The target is ribosome maturation factor RimM: MENLINIGTIIGTHHLLGSVKMNSIFAETELIIGERVLLEKEDKRKLLTIKNIKRLNDKKLIVDFEEIGNIDQAKELNGFQMKIRRDLLPEKNEDEFYIKDLLGVEVFSDNEKIGEITDVMETAAHDILIIEDIVSKKEIMVPLVDEFVKKIDFKNNRIEVELIEGMRE

The starting binder is a 118-residue nanobody: QVQLVESGGGLVQAGGSLRLSCAASRSTQIPDLMGWYRQAPGKQRELVADIFSDGIQMYADSVKGRFTIARDNAKNTAYLQMNSLKPEDTAVYYCNALSNSVGDTSLWGQGTQVTVSS

Modelled complex:
Amino acid sequence: MENLINIGTIIGTHHLLGSVKMNSIFAETELIIGERVLLEKEDKRKLLTIKNIKRLNDKKLIVDFEEIGNIDQAKELNGFQMKIRRDLLPEKNEDEFYIKDLLGVEVFSDNEKIGEITDVMETAAHDILIIEDIVSKKEIMVPLVDEFVKKIDFKNNRIEVELIEGMRE
Amino acid sequence: QVQLVESGGGLVQAGGSLRLSCAASRSTQIPDLMGWYRQAPGKQRELVADIFSDGIQMYADSVKGRFTIARDNAKNTAYLQMNSLKPEDTAVYYCNALSNSVGDTSLWGQGTQVTVSS
Repeated sequence: MENLINIGTIIGTHHLLGSVKMNSIFAETELIIGERVLLEKEDKRKLLTIKNIKRLNDKKLIVDFEEIGNIDQAKELNGFQMKIRRDLLPEKNEDEFYIKDLLGVEVFSDNEKIGEITDVMETAAHDILIIEDIVSKKEIMVPLVDEFVKKIDFKNNRIEVELIEGMRE
Repeated sequence: QVQLVESGGGLVQAGGSLRLSCAASRSTQIPDLMGWYRQAPGKQRELVADIFSDGIQMYADSVKGRFTIARDNAKNTAYLQMNSLKPEDTAVYYCNALSNSVGDTSLWGQGTQVTVSS
């Protein structure tokens, strides 16, 4: 049984023909062209078909839907989160995952929520999780290595980390 | 004029089972997505389970392993088998159906009460 993956949030319109701009680091955009996707905002749901996707930059996509033909229709989609079926993506081992799976995942330390992942920064040595601290609203930077990241639980939308002194200041 | 008709709710003891049904009457098209939400008194409505027309299923973590959703596309009917029921499952269960469209085209049933006694 496959779960939905949140791949980003619609943040505005793009041009007059109904394209939308979306915050997303989702990389496998070619795999979902022609597929149904679920848009959710609070208790509202829409089911739309991806007509085309192009990447504007590292964090933004431009998306066309088959069902959306003008800017007025596209404006109604502002603030919706886009979710896709996980079975549209290649299978992977427990230790393998896509970067897009990490965006918005809740982070826990000592069984307490400390924040959510807002970005993943790639470096030559390893990726770094960027977490917005739920209390201070400052960034917490955690290397994506076994020393600090103890468990990744996509089923429960949760990552467990073990921080050292100074990481959360 | 499509209508959703829920049935199968009731009172059951903890550990028991119930089966909910939701029929989408007068539809000329099979809904792309059917499922259930639930709402307990004083709480927000939450997703319980969904099923696509091609049989792909999704569950809330709180019910996974205990509830099973299925659908019969020939009858435009979805079923929720609820096993190992707990008092925290007590809620009004609402059927929902969704098709591809512009705007909000989701349909809601009137709800059916499920009460699980300890």

Residues are numbered sequentially along each chain, without an antibody numbering scheme. All structures and changes in binding here are computed predictions, not measurements.

The site centres on a target strand carrying Arg45, Lys46, Leu47, Leu48 and Thr49, which mixes positive charge with hydrophobic surface. Around it lie the target's Arg36 and Arg85 on other strands, a loop bearing Glu67 and Ile68, and its N-terminus.

At the start, the binder's CDR2 loop pairs Asp50 with target Arg45, and Asp54 with target Arg36 and Arg85. CDR3 meets the central strand through Leu98 and Asn100, while Asp32 of CDR1 rests against target Leu47. Each step alters the best design so far, called the template, and is judged against it.

## Step 1: Position 100

One replacement is made in CDR3: asparagine 100 to leucine. The predicted outcome is a large improvement in binding.

Asn100 hydrogen-bonds to target Thr49, Glu67 and the Leu47 backbone. Leucine gives up these bonds and packs against target Leu47, Leu48 and Glu67, while binder Ser101 and Val102 gain backbone hydrogen bonds to the strand. A hydrophobic side chain probably suits the two target leucines better and helps the loop settle. This variant becomes the template.

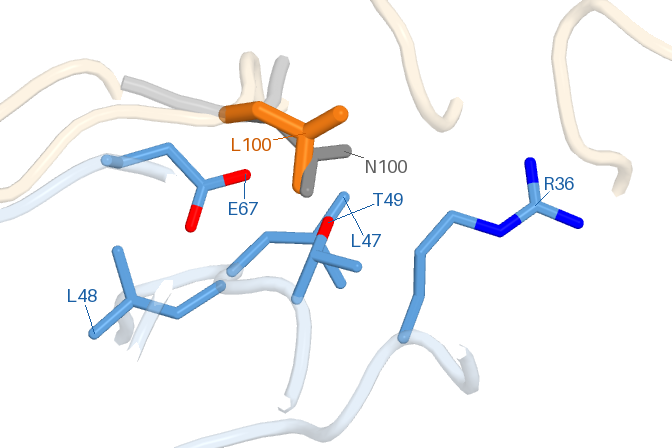
Asparagine 100 (gray) to leucine (orange), with target Arg36, Leu47, Leu48, Thr49 and Glu67 in blue. Each close-up shows one of several predicted models, with close polar atoms joined by dashes; the text goes by what most predictions agree on, which may be fewer bonds.

## Step 2: Three serines

The variant with serine 53 to aspartate, serine 101 to glycine and serine 106 to glutamine is predicted to far outperform the template.

In CDR2, Asp53 forms a salt bridge with target Arg36, where serine had no stable partner. Binder Asp32 also pairs with that arginine, as Asp54 leaves it for target Arg85. In CDR3, Gly101 keeps the backbone bond to target Leu47, and the longer Gln106 reaches the backbone of target Asp43 and Arg45. Charge pairing and reach may both help, though their shares cannot be separated. All three replacements carry forward.

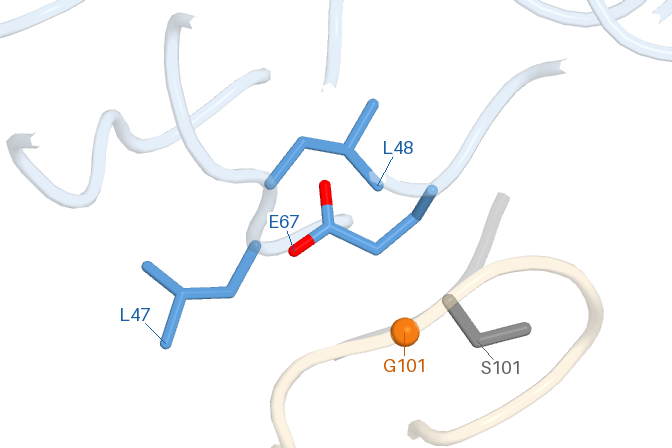
Serine 101 to glycine, with target Leu47, Leu48 and Glu67.

## Step 3: Positions 53, 98 and 99

Compared with the template, the binder carrying aspartate 53 to phenylalanine, leucine 98 to isoleucine and serine 99 to arginine shows a large loss of predicted affinity.

Phe53 only grazes target Arg36, and the salt bridge is gone. Ile98 keeps leucine's partners, while Arg99 remains peripheral. Removing an acid and adding a base near this positive surface is a plausible cause. The template stands.

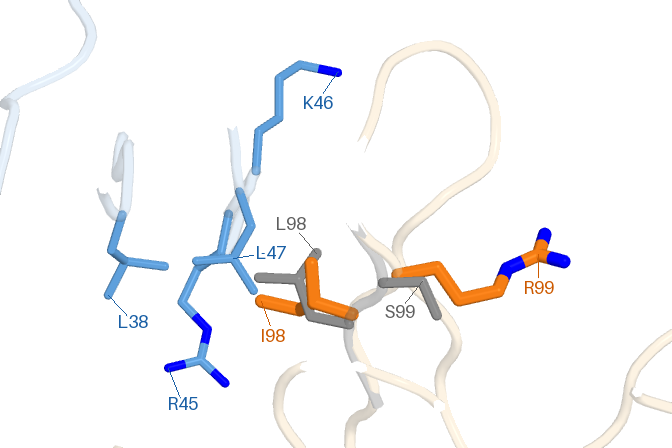
Leucine 98 to isoleucine and serine 99 to arginine, with target Arg45, Lys46 and Leu47.

## Step 4: Positions 33, 99 and 102

Following leucine 33 to proline, serine 99 to glycine and valine 102 to threonine, predicted binding is sharply reduced.

In the template, Leu33 and Ser99 hardly meet the target, while Val102 lies against target Ile68 and Gln73. The variant cannot be placed reliably, so contacts offer no explanation. Proline may distort CDR1, or glycine loosen CDR3. None is kept.

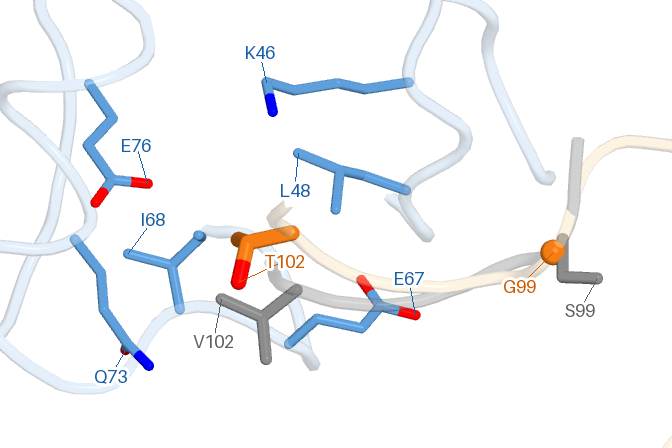
Valine 102 to threonine and serine 99 to glycine, with target Lys46, Glu67, Ile68 and Gln73.

## Step 5: Positions 52, 98 and 100

Per the model, phenylalanine 52 to tyrosine, leucine 98 to valine and leucine 100 to valine probably leave recognition of the target about the same.

Tyr52 keeps target Arg85 but loses Arg36. Val98 retains leucine's partners, and Val100 loses only target Leu48. Smaller aliphatic side chains thus seem tolerable along the strand. The template is unchanged.

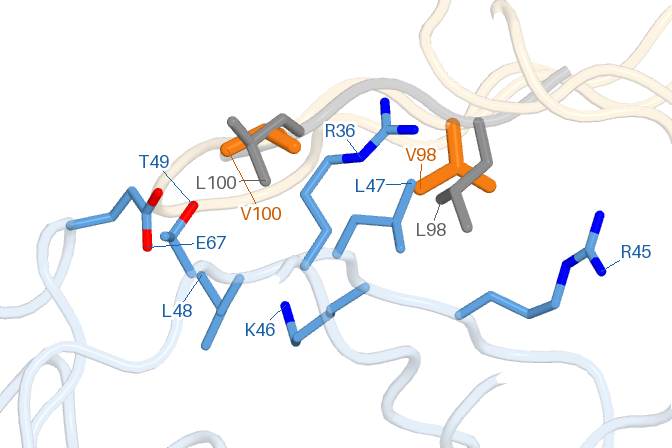
Leucines 98 and 100 to valine, with target Arg36, Arg45, Leu47, Leu48 and Glu67.

## Step 6: Positions 32, 33 and 59

Three replacements are made: aspartate 32 to histidine, leucine 33 to tryptophan and tyrosine 59 to phenylalanine. The computed outcome is a steep decline in binding.

No dependable complex emerges. Histidine cannot reproduce the salt bridge from Asp32 to target Arg36, and tryptophan might crowd CDR1, but both explanations are conjecture. Tyr59 in CDR2 only brushes target Met1 to begin with. The variant is dropped.

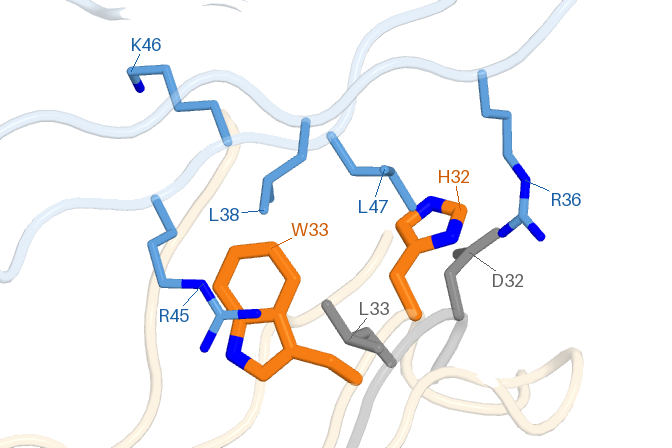
Leucine 33 to tryptophan and aspartate 32 to histidine, with target Arg36, Leu38, Arg45 and Leu47.

## Step 7: Positions 52, 98 and 102

The variant with phenylalanine 52 to valine, leucine 98 to arginine and valine 102 to proline is predicted to fall far short of the template.

All three original side chains pack against the target, and the variant's placement is too uncertain to interpret. Arg98 would put positive charge beside target Arg45 and Lys46, although losing the ring or stiffening CDR3 could matter as much. The template remains.

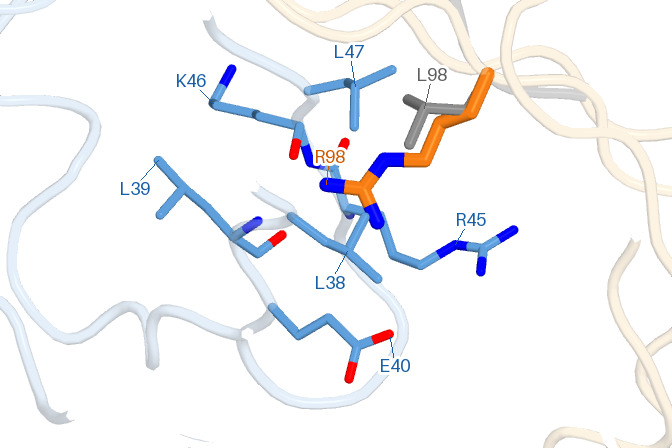
Leucine 98 to arginine, laid onto the template's pose, with target Glu40, Arg45, Lys46 and Leu47.

## Step 8: Positions 52, 56 and 102

Relative to the template, the binder carrying phenylalanine 52 to tryptophan, isoleucine 56 to leucine and valine 102 to alanine gains predicted affinity.

Trp52 keeps target Arg36 and Arg85 and also reaches Leu47. Its broad ring plausibly suits both flat arginine groups and a hydrophobic leucine. Leu56 adds target Asn3 to its Arg85 contact, and Ala102 trades target Ile68 and Gln73 for Glu67. The credit belongs to the set, and all three enter the template.

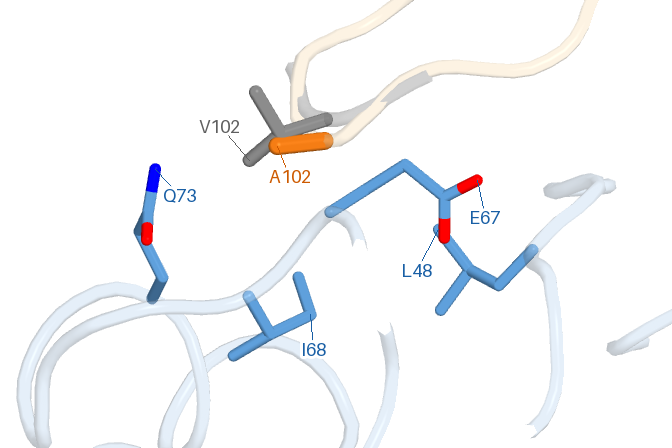
Valine 102 to alanine, with target Leu48, Glu67, Ile68 and Gln73.

## Step 9: Positions 33, 59 and 101

After leucine 33 to methionine, tyrosine 59 to valine and glycine 101 to phenylalanine, modelled binding is reduced.

Positions 33 and 59 make little contact either way. Phe101, however, loses the backbone bond to target Leu47 and gains no firm packing, while binder Asn96 and Gln106 lose hydrogen bonds to target Arg45. Since serine and glycine both support the backbone pairing, position 101 probably needs to be small. Nothing carries forward.

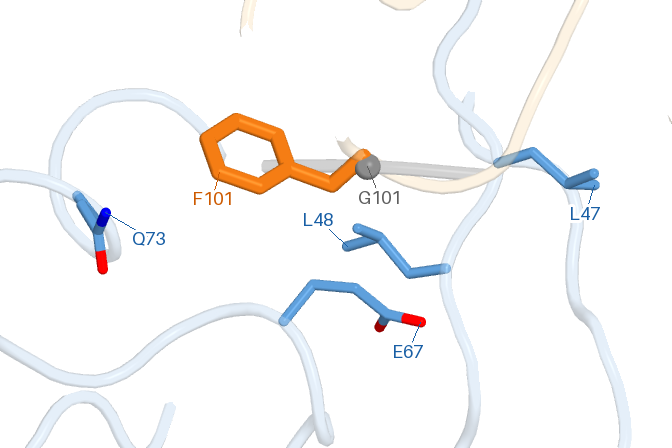
Glycine 101 to phenylalanine, with target Leu47, Leu48, Glu67 and Gln73.

## Step 10: Positions 52, 99 and 106

According to the model, tryptophan 52 to tyrosine, serine 99 to arginine and glutamine 106 to serine together impair recognition.

Tyr52 holds target Arg85 but lets go of Arg36 and Leu47. Ser106 appears too short to reach target Asp43 and Arg45, and Arg99 adds no firm contact. Either loss could contribute, and the template is retained.

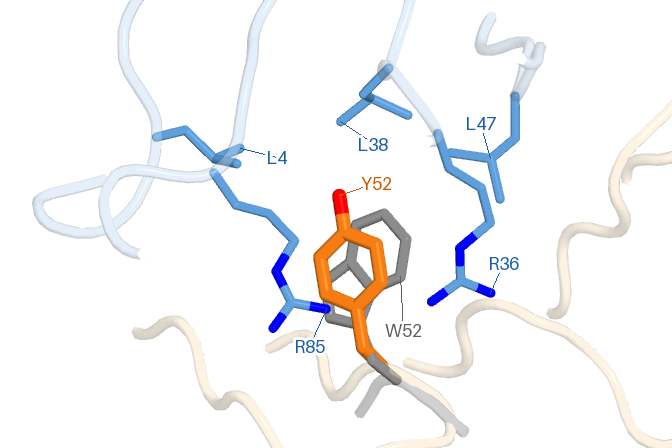
Tryptophan 52 to tyrosine, with target Arg36, Leu47 and Arg85.

## Step 11: Position 98

A single replacement is made: leucine 98 to tyrosine. The expected outcome is a decline in binding.

Leucine spans target Arg45, Lys46 and Leu47, whereas tyrosine meets only Arg45. Binder Tyr37 also loses its packing against that arginine, and Asn96 its hydrogen bond. The ring seems to fit poorly and unsettle its neighbours, so leucine stays.

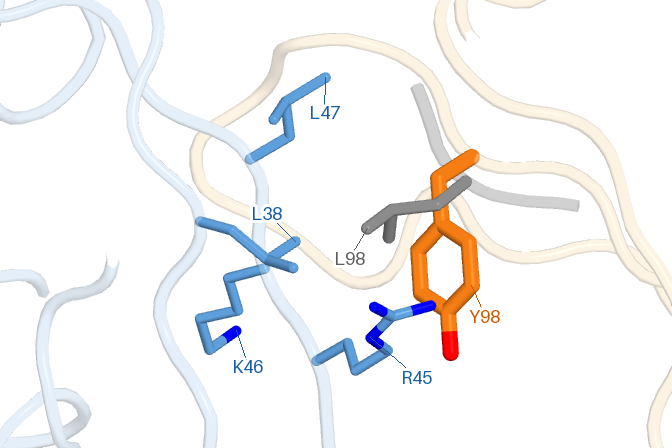
Leucine 98 to tyrosine, with target Leu38, Arg45, Lys46 and Leu47.

## Step 12: Positions 56, 59 and 96

The variant with leucine 56 to tyrosine, tyrosine 59 to valine and asparagine 96 to threonine roughly parallels the template in predicted binding.

Tyr56 keeps leucine's partners, adds target Asp87 and hydrogen-bonds to the backbone of target Asn3 and Arg86. Val59 makes no lasting contact. In CDR3, Thr96 loses the bond to target Arg45, and Gln106 loses its hydrogen bonds too. Gains in one loop may offset losses in the other. The template stays.

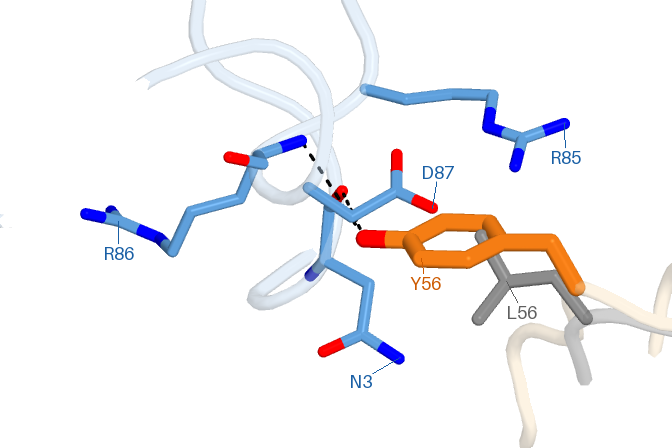
Leucine 56 to tyrosine, with target Asn3, Arg85, Arg86 and Asp87.

## Step 13: Position 57

Compared with the template, the binder carrying glutamine 57 to threonine shows essentially no change in predicted affinity.

This CDR2 residue bonds to target Asn3 through its own backbone both before and after, which probably explains why the swap matters little. Gln57 is kept.

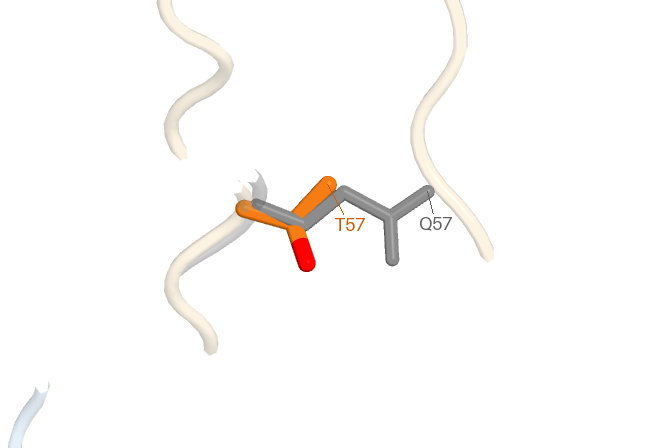
Glutamine 57 to threonine, with no target residue near enough to be drawn.

## Step 14: Positions 33, 59 and 100

Following leucine 33 to threonine, tyrosine 59 to valine and leucine 100 to asparagine, computed binding is weakened.

Asn100 recovers its original hydrogen bonds but gives up packing against target Arg36 and Leu48. Positions 33 and 59 stay marginal, and binder Tyr37 stops packing against target Arg45. Although three residues change, the result agrees with step 1: hydrophobic packing at position 100 seems worth more than these polar bonds. The variant is set aside.

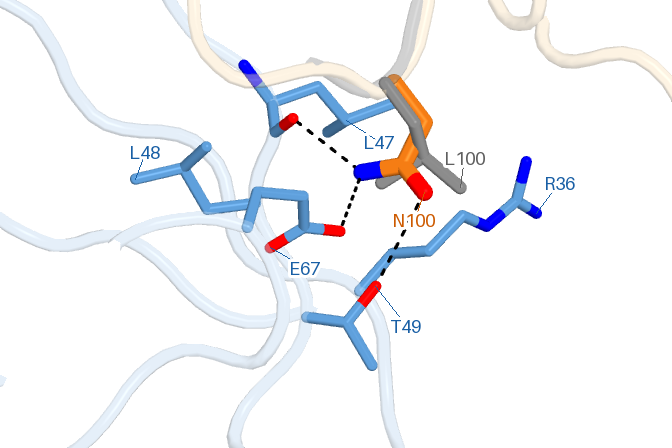
Leucine 100 to asparagine, with target Arg36, Leu47, Leu48, Thr49 and Glu67.

## Step 15: Positions 50, 98 and 103

Per the model, aspartate 50 to tyrosine, leucine 98 to isoleucine and glycine 103 to asparagine impair recognition.

Tyr50 forfeits the salt bridge to target Arg45, and Ile98 this time loses target Lys46 and Leu47. Position 103 only skims target Lys46 in either form. The missing charge pair and reduced packing are both reasonable suspects. The template holds.

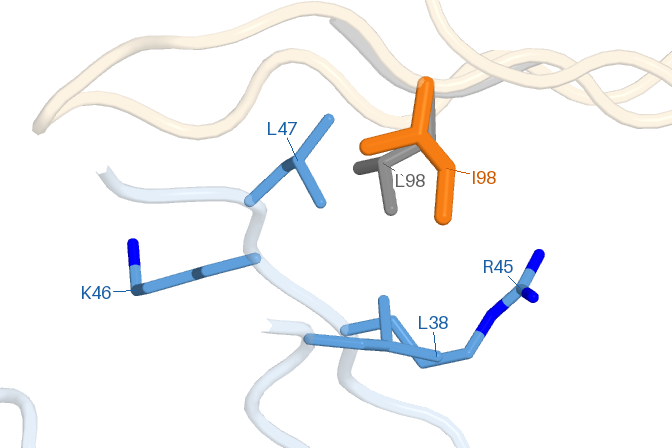
Leucine 98 to isoleucine, with target Leu38, Arg45, Lys46 and Leu47.

## Step 16: Positions 32, 98 and 106

The binder receives aspartate 32 to glutamine, leucine 98 to arginine and glutamine 106 to valine. The predicted outcome is a large decline in binding.

Gln32 still touches target Arg36, but without a salt bridge. Arg98 bonds to the backbone of target Arg45 while losing Lys46 and Leu47, and Val106 disengages. As in step 3, the binder becomes more positive against a basic site, which probably compounds these losses. None is adopted.

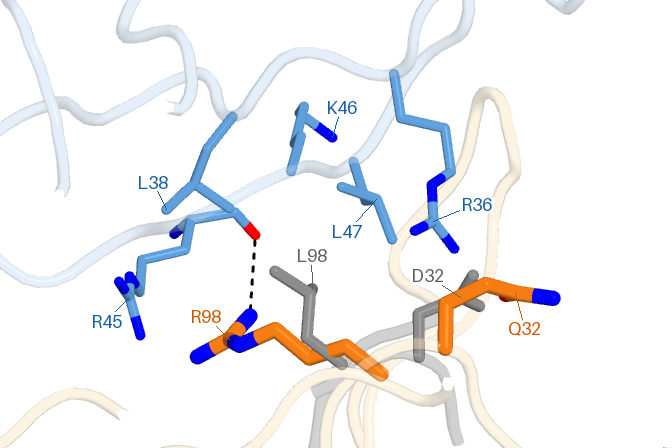
Leucine 98 to arginine and aspartate 32 to glutamine, with target Arg36, Arg45, Lys46 and Leu47.

## Step 17: Positions 50, 98 and 106

The variant with aspartate 50 to asparagine, leucine 98 to glycine and glutamine 106 to glutamate underperforms the template in predicted binding.

Asn50 loses the salt bridge to target Arg45, while Glu106 forms one in place of glutamine's hydrogen bonds. Gly98 has no side chain to cover the strand. The relocated charge pair apparently cannot make up for these losses, and the template is kept.

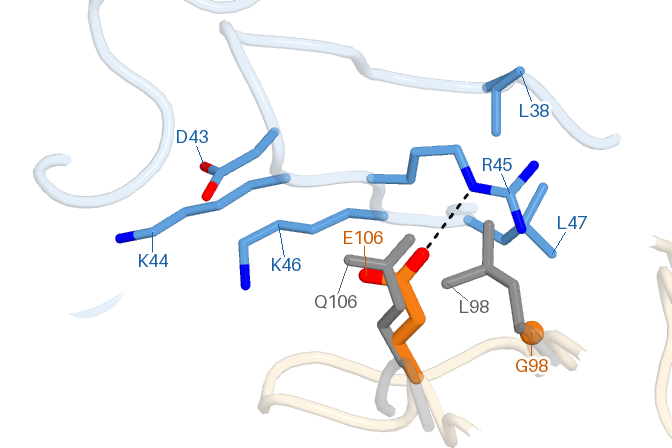
Glutamine 106 to glutamate and leucine 98 to glycine, with target Asp43, Arg45, Lys46 and Leu47.

## The resulting design

The best design is the template from step 8, predicted to bind far better than the start. It carries Trp52, Asp53, Leu56, Leu100, Gly101, Ala102 and Gln106.

Its sequence is: QVQLVESGGGLVQAGGSLRLSCAASRSTQIPDLMGWYRQAPGKQRELVADIWDDGLQMYADSVKGRFTIARDNAKNTAYLQMNSLKPEDTAVYYCNALSLGAGDTQLWGQGTQVTVSS

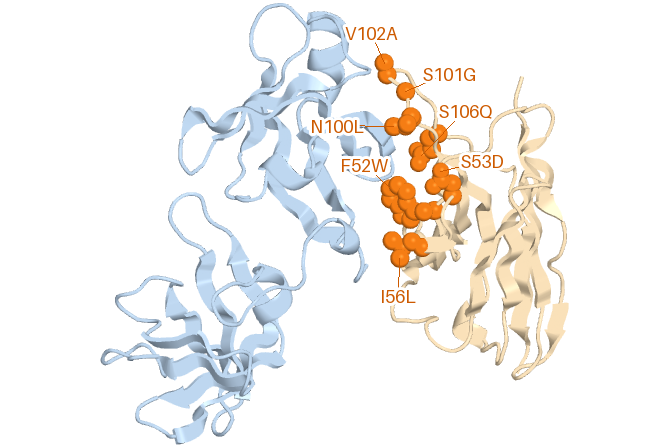
The whole final complex, with the target pale blue, the binder pale orange and side chains that differ from the start as orange spheres.

## What RimM asks of a binder

The predictions favor aliphatic side chains at binder positions 98 and 100, lying along the target strand around Leu47. Leucine serves at both, and valine appears tolerable. A small residue at 101 preserves backbone pairing with that strand.

Around this core, they favor acids facing the target's arginines: binder Asp32 and Asp53 for Arg36, Asp50 for Arg45, and Asp54 for Arg85. A broad aromatic at binder position 52 and a long polar side chain at 106 also appear useful, with Tyr37 and Asn96 adding hydrogen bonds to target Arg45. These preferences rest on contacts and grouped replacements, so they are less certain individually.

The predictions argue against asparagine at 100 and tyrosine at 98. More tentatively, they disfavor arginine or glycine at 98, bulk at 101, proline at 33 or 102, and removing acids or adding positive charge opposite this basic surface.